User: The target is a DUF1971 domain-containing protein from Pseudomonadota, and the binder is a 91-residue minibinder.

Target: MSIPDHLPPGVEAYARSPEFSSDKLPAKLQAGHATKAGTWGLLHVLEGAVLYSLEPPHVGERLVRVGETVVIESEVAHHVKFVEPGRMFVEFYRASKPKQ

Starting design: SVEAEVKLPKSPKARKKALKMAKELKNQILNAGNKAIKSITVTEVNDTLTIRAIPNPGGDDDDDDDDEDVADVIMFILEKLIDFIAEEEED

Backbone model:
């Protein structure tokens, strides 16, 4: 399973993390962690560069530079590491309830 | 300052509960005496809840910035809200 290029259709942003600087990046984010089912993320790099890596048994990594994003797939364990000092944040997405 | 945002539930009942949860978590954290945090503000604008923390300058521990501890606290509140909102939206 690889890192998807796009969020699934029908999701919308519903939360945003604080900005994290490279010198104050929480240890939890640098260790394997995952979102709950039904929650996706979009990692934004504001400054520097971040390596987004999947945890086994998944395989994949993506270098994310300023102005770029990477999709955090629901339930997929991952970790992040700054490879150039900077700042990042995450937007959280969930399925919107379309109006019928 | 360190900020996080979350979209509140559409249900008025769930919205009230989410706001109450955010304020209770804020008070618990402040009452616990976290010295890295000067203040936490919970603000509602339209359907969005903003959690804003102001860190204390120059903590007693290391000369390192205390933003990591503040960001952890804000992420904790955010994660609790996300979990609560996910349950309410399931209905």
């Amino acid at each position: 399973m690889s890192i998807p290029d796009h969020l699934p259709p029908g999701v919308e942003a519903y939360a945003r993390s604080p900005e994290f600087s490279s010198d104050k990046l929480p240890a939890k984010l640098q260790a394997g962690h995952a979102t709950k089912a039904g929650t996706w993320g979009l990692l934004h790099v504001l400054e520097g560069a971040v390596l987004y890596s999947l945890e086994p048994p998944h395989v994949g990594e993506r270098l994310v530079r300023v102005g770029e994003t990477v999709v955090i797939e629901s339930e997929v364990a991952h970790h992040v590491k700054f490879v150039e000092p900077g700042r990042m944040f995450v937007e959280f997405y969930r399925a919107s309830k379309p109006k019928q | 300052s360190v900020e996080a945002e979350v979209k509140l539930p559409k249900s008025p009942k769930a919205r009230k509960k989410a706001l109450k949860m955010a304020k209770e978590l804020k008070n618990q954290i402040l009452n616990a005496g976290n010295k890295a945090i000067k203040s936490i503000t919970v603000t509602e604008v339209n359907d969005t809840l903003t959690i804003r923390a102001i860190p204390n300058p120059g903590g007693d521990d290391d000369d390192d910035d205390d933003d990591e501890d503040v960001a952890d606290v804000i992420m904790f509140i955010l994660e609790k809200l996300i979990d609560f909102i996910a349950e309410e939206e399931e209905d």

How does the binder sit?

Model: Its first strand pairs with a target strand, with backbone hydrogen bonds from binder Glu5 to target Arg16 and from binder Lys7 to target Tyr14. Its second helix lays Met75, Leu78 and Ile82 against target Phe92, while binder Glu79 and Asp83 form salt bridges with target Lys28 and Lys36. All structures and binding effects here are computed, not measured.

User: What do the binder mutations V6Y and E90D do?

Model: The design ranks about level with the start, which remains the running best. On the strand, binder Tyr6 rests on target Tyr14, whereas valine met Ala15, possibly an even trade. Binder position 90 makes no lasting contact either way.

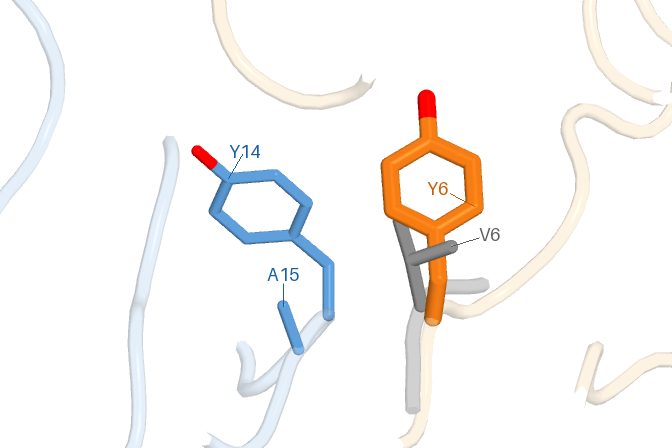
V6Y beside target Tyr14 and Ala15, with the old side chain gray, the new one orange and target residues blue. Throughout, dashed lines are the polar contacts of just the one model drawn; the text follows the consensus of the predictions, so the two can differ.

User: How about A4V, D65A and E89I?

Model: This design underperforms badly in silico. Binder Val4 presses on target Ser17 and Pro18, which alanine only grazed, and binder Val6 and Ile82 lose target Ala15, so the added bulk may shift the strand. Binder Ile89 also loses a backbone hydrogen bond to target Lys97, while loop position 65 stays unengaged.

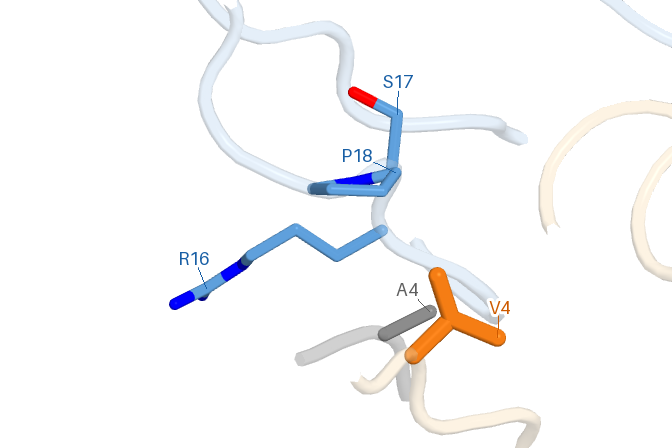
A4V with target Arg16, Ser17 and Pro18.

User: And E3K, E5Q and E79D?

Model: The ranking hardly moves, so the start stays. Binder Gln5 keeps the backbone bond to target Arg16 without the salt bridge, and the shorter Asp79 scarcely reaches target Lys28. Binder position 3 remains peripheral. Neither salt bridge appears essential.

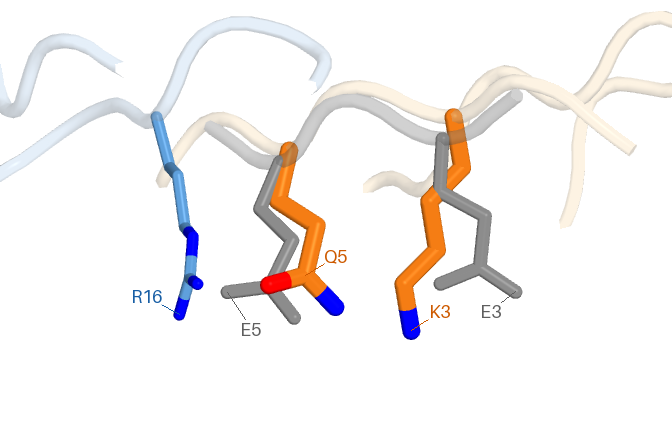
E5Q and E3K with target Arg16.

User: What about D67E, D83W and I85Q?

Model: They come out about even and are not kept. Binder Glu67 gains a salt bridge to target Lys24, and binder Gln85 meets target Tyr14 and hydrogen-bonds to Arg94. Binder Trp83 still touches target Lys36 but cannot pair with its charge, perhaps offsetting those gains.

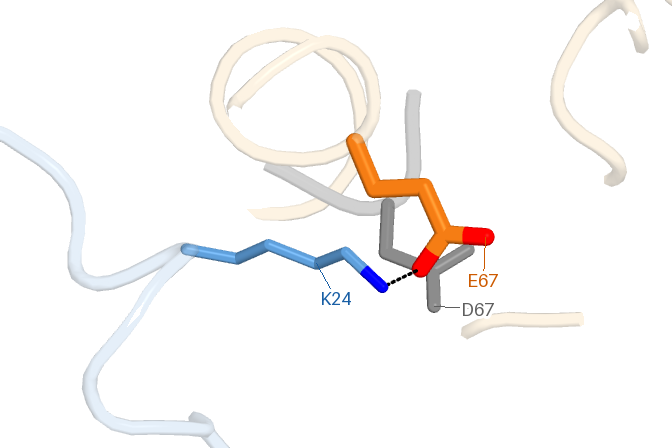
D67E with target Lys24.

User: What comes of V6M, D65E and I85V?

Model: The prediction is essentially unchanged, leaving the start in place. Binder Met6 covers target Ala15 as valine did, while binder positions 65 and 85 still make little or no contact. Binder Ile82 loses target Phe92 without an evident net cost.

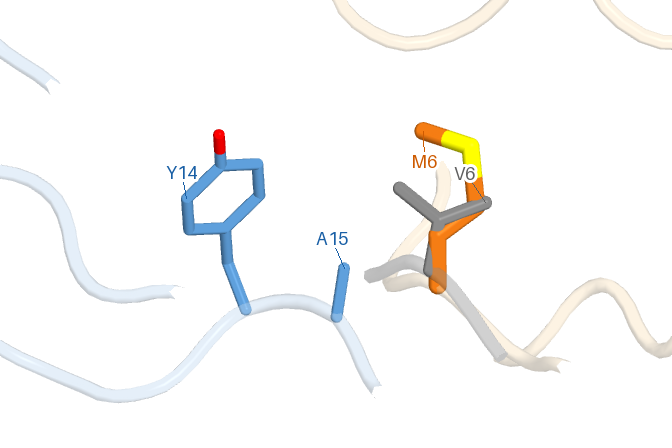
V6M with target Tyr14 and Ala15.

User: And V2I with E3I?

Model: These rank alongside the start and are dropped. Binder Ile2 leans on target Pro18 as before, and binder Ile3 only skims target Ser17 and Pro18, so the extra hydrophobic surface seems to go unused.

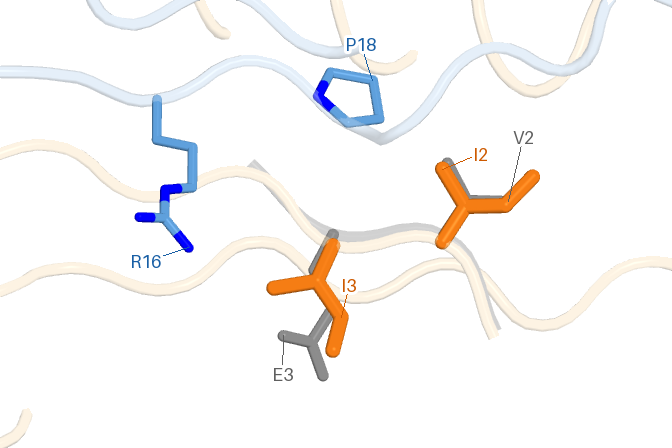
E3I and V2I with target Arg16 and Pro18.

User: How does E3K with L78Y fare?

Model: It ranks far worse, and the binder cannot be placed reliably. Binder Leu78 lay against target Ser17 and Phe92, where a larger ring with a polar tip may not fit. E3K was tolerated in an earlier combination, making L78Y the likelier cause.

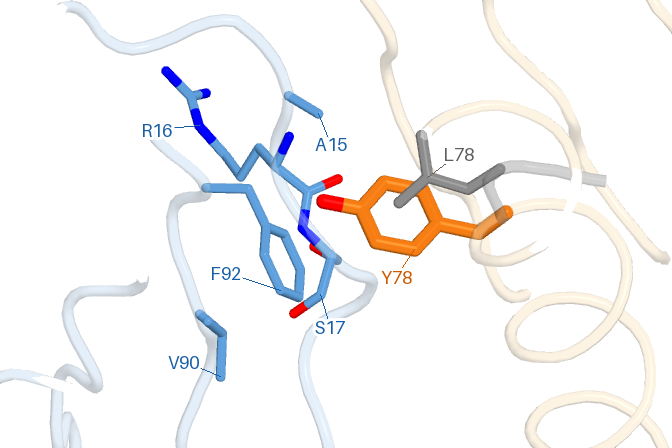
L78Y with target Ala15, Arg16, Ser17, Val90 and Phe92.

User: What about V6I, E68M and E89D?

Model: This design outperforms the start in silico and becomes the running best. Binder Ile6, one carbon larger and still suited to a strand, spans target Tyr14 as well as Ala15. Binder Asp89 forms a salt bridge with target Arg94, replacing packing there and a backbone bond to Lys97. Binder Met68 gives up glutamate's contacts with target Lys24 and Pro26. No single mutation can be credited.

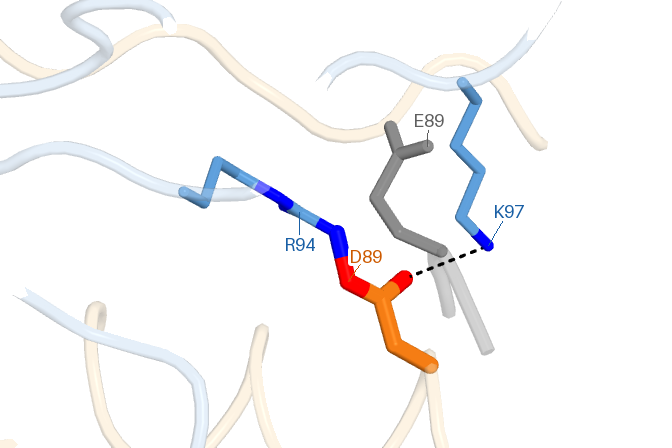
E89D with target Arg94 and Lys97.

User: What if A71M, I74F and D83N are added?

Model: The result comes out far behind in the prediction. Binder Met71 reaches beyond target Phe20 to Pro18 and Pro26, while binder Phe74 and Asn83 keep target Pro18 and Lys36, respectively. However, binder Glu5, Ile6 and Asp72 lose packing against target Arg16, Tyr14 and Pro26. A bulkier helix face may pry those contacts apart.

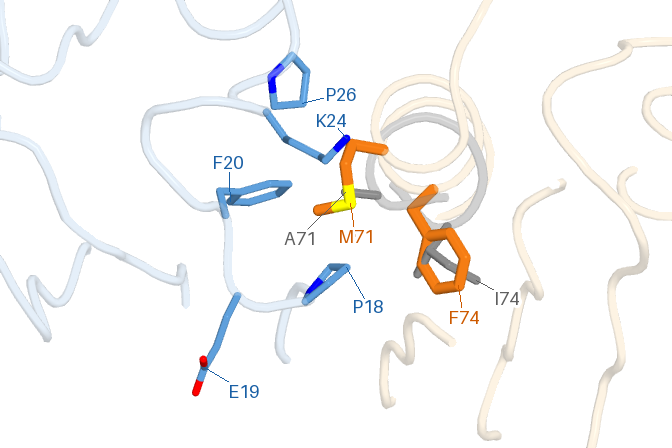
A71M and I74F with target Pro18, Glu19, Phe20, Lys24 and Pro26.

User: And A4E with I6L?

Model: The pair ranks far below the running best, with no dependable pose. Binder Ala4 sat against target Ser17, where a long, charged side chain may lack room. Leucine's different branching could also disturb binder position 6 on target Tyr14 and Ala15.

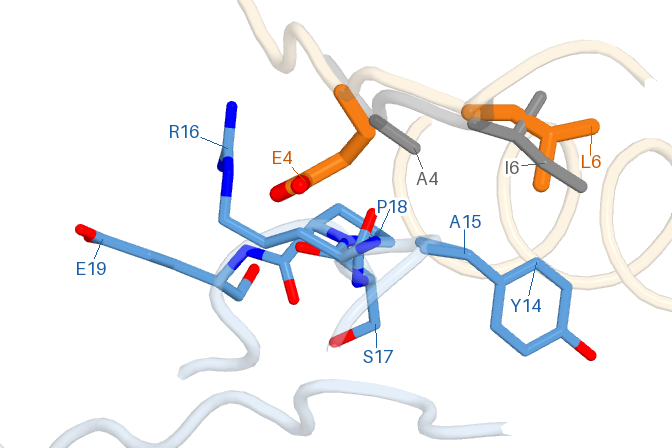
A4E and I6L laid onto the earlier design's pose, with target Tyr14 through Glu19.

User: What do E3A, A4D and E5D give?

Model: They underperform heavily in silico, leaving the binding mode uncertain. Binder Glu3 was marginal, but Ala4 met target Ser17 and binder Glu5 held target Arg16 through backbone and side chain. Aspartate is a poor strand former, so two in a row may undo the pairing.

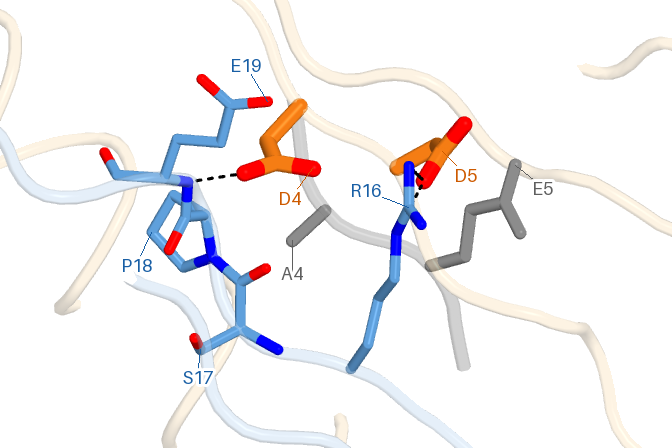
E5D and A4D with target Arg16, Ser17, Pro18 and Glu19.

User: How about E3S and I82M?

Model: This design comes out ahead in the prediction, and both mutations carry forward. Binder Met82 adds target Ala15 to isoleucine's contacts with Tyr14 and Phe92, and binder Met75 now reaches target Ser17. Binder Ser3 only brushes the target, as glutamate did. Flexible methionine may fill the patch better, though its effect is not isolated.

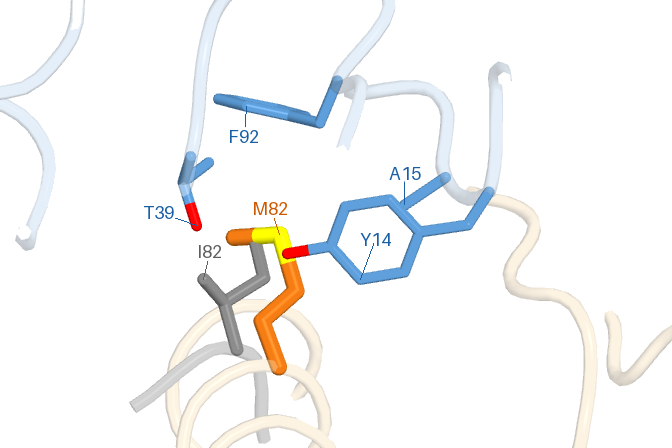
I82M with target Tyr14, Ala15, Thr39 and Phe92.

User: And S3I, I6A and D89E?

Model: Together they rank worse than the running best. Binder Ala6 hardly reaches target Tyr14 and Ala15, binder Glu89 loses the salt bridge to target Arg94, and binder Glu5 loses packing on target Arg16. Binder position 3 stays marginal. Any of these losses could contribute.

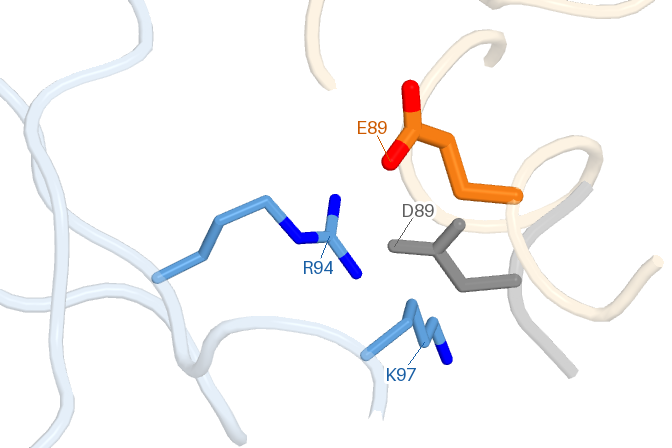
D89E with target Arg94 and Lys97.

User: What happens with K7E, D72F and L78R?

Model: The design falls far behind in the prediction and has no trustworthy pose. Binder Lys7 lay on target Tyr14, and binder Asp72 on target Pro26. Binder Arg78 would bring a charge beside target Phe92, a plausible problem, although the other mutations may share the blame.

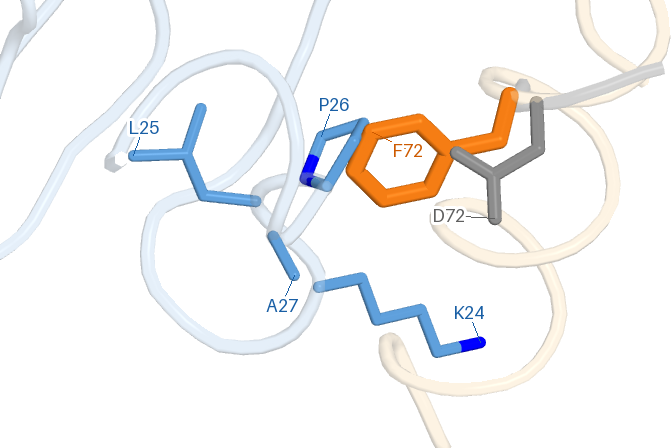
D72F laid onto the earlier design's pose, with target Lys24, Leu25, Pro26 and Ala27.

User: What about D64A, D72E and D91Q?

Model: This design ranks better and takes over as the running best. Binder Glu72 rests on target Pro26 as aspartate did, binder Asp69 gains contact with target Lys24, and binder positions 64 and 91 remain unengaged. Glutamate suits a helix better than aspartate, but the contacts do not clearly explain the gain.

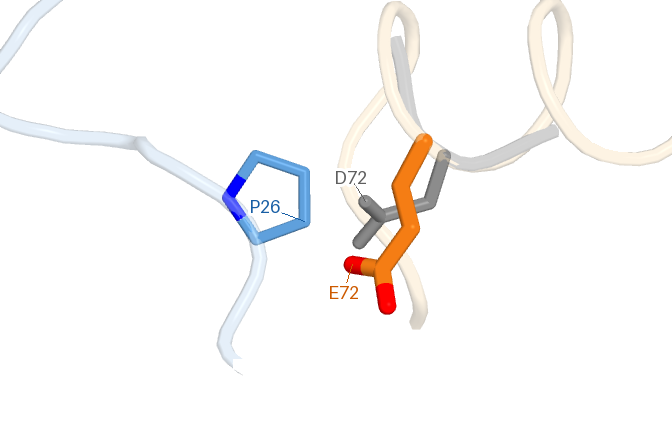
D72E with target Pro26.

User: And A4Y with K7H?

Model: They underperform by a wide margin in silico, and no reliable complex emerges. Tyrosine may crowd target Ser17 where binder Ala4 fitted, and histidine may not lie along target Tyr14 as binder Lys7 did.

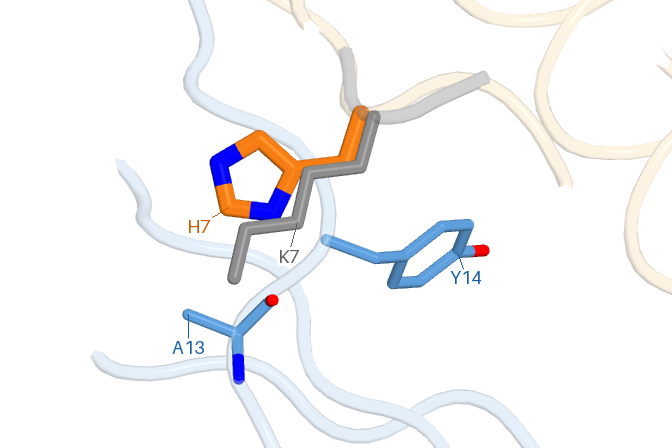
K7H with target Ala13 and Tyr14.

User: Which design is best overall?

Model: The one carrying E3S, V6I, D64A, E68M, D72E, I82M, E89D and D91Q. It ranks far better than the start, and its interface is predicted with confidence.

Final design: SVSAEIKLPKSPKARKKALKMAKELKNQILNAGNKAIKSITVTEVNDTLTIRAIPNPGGDDDDADDDMDVAEVIMFILEKLMDFIAEEDEQ

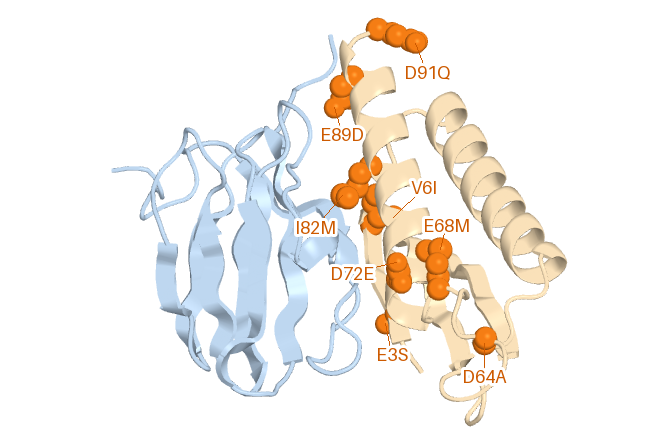
The final complex, with the target pale blue, the binder pale orange and side chains that differ from the start as orange spheres.

User: What does this target want from a binder?

Model: The predictions favor a strand paired with target Tyr14 and Arg16 through the backbones of binder Lys7 and Glu5, with a small alanine at position 4 and a hydrophobic isoleucine at 6. On the binder's helix, they favor Met75, Leu78 and Met82 around target Phe92, and compact Ala71 and Ile74 near target Pro18. At the rim, acidic binder Asp69, Glu79 and Asp89 meet target Lys24, Lys28 and Arg94, though not every salt bridge seems necessary.

Binder position 3 appears tolerant. The predictions argue against bulk or charge at 4, alanine at 6, replacing Lys7, enlarging 71 and 74 together, and tyrosine or arginine at 78. Each preference is an inference, since every design changes several residues at once.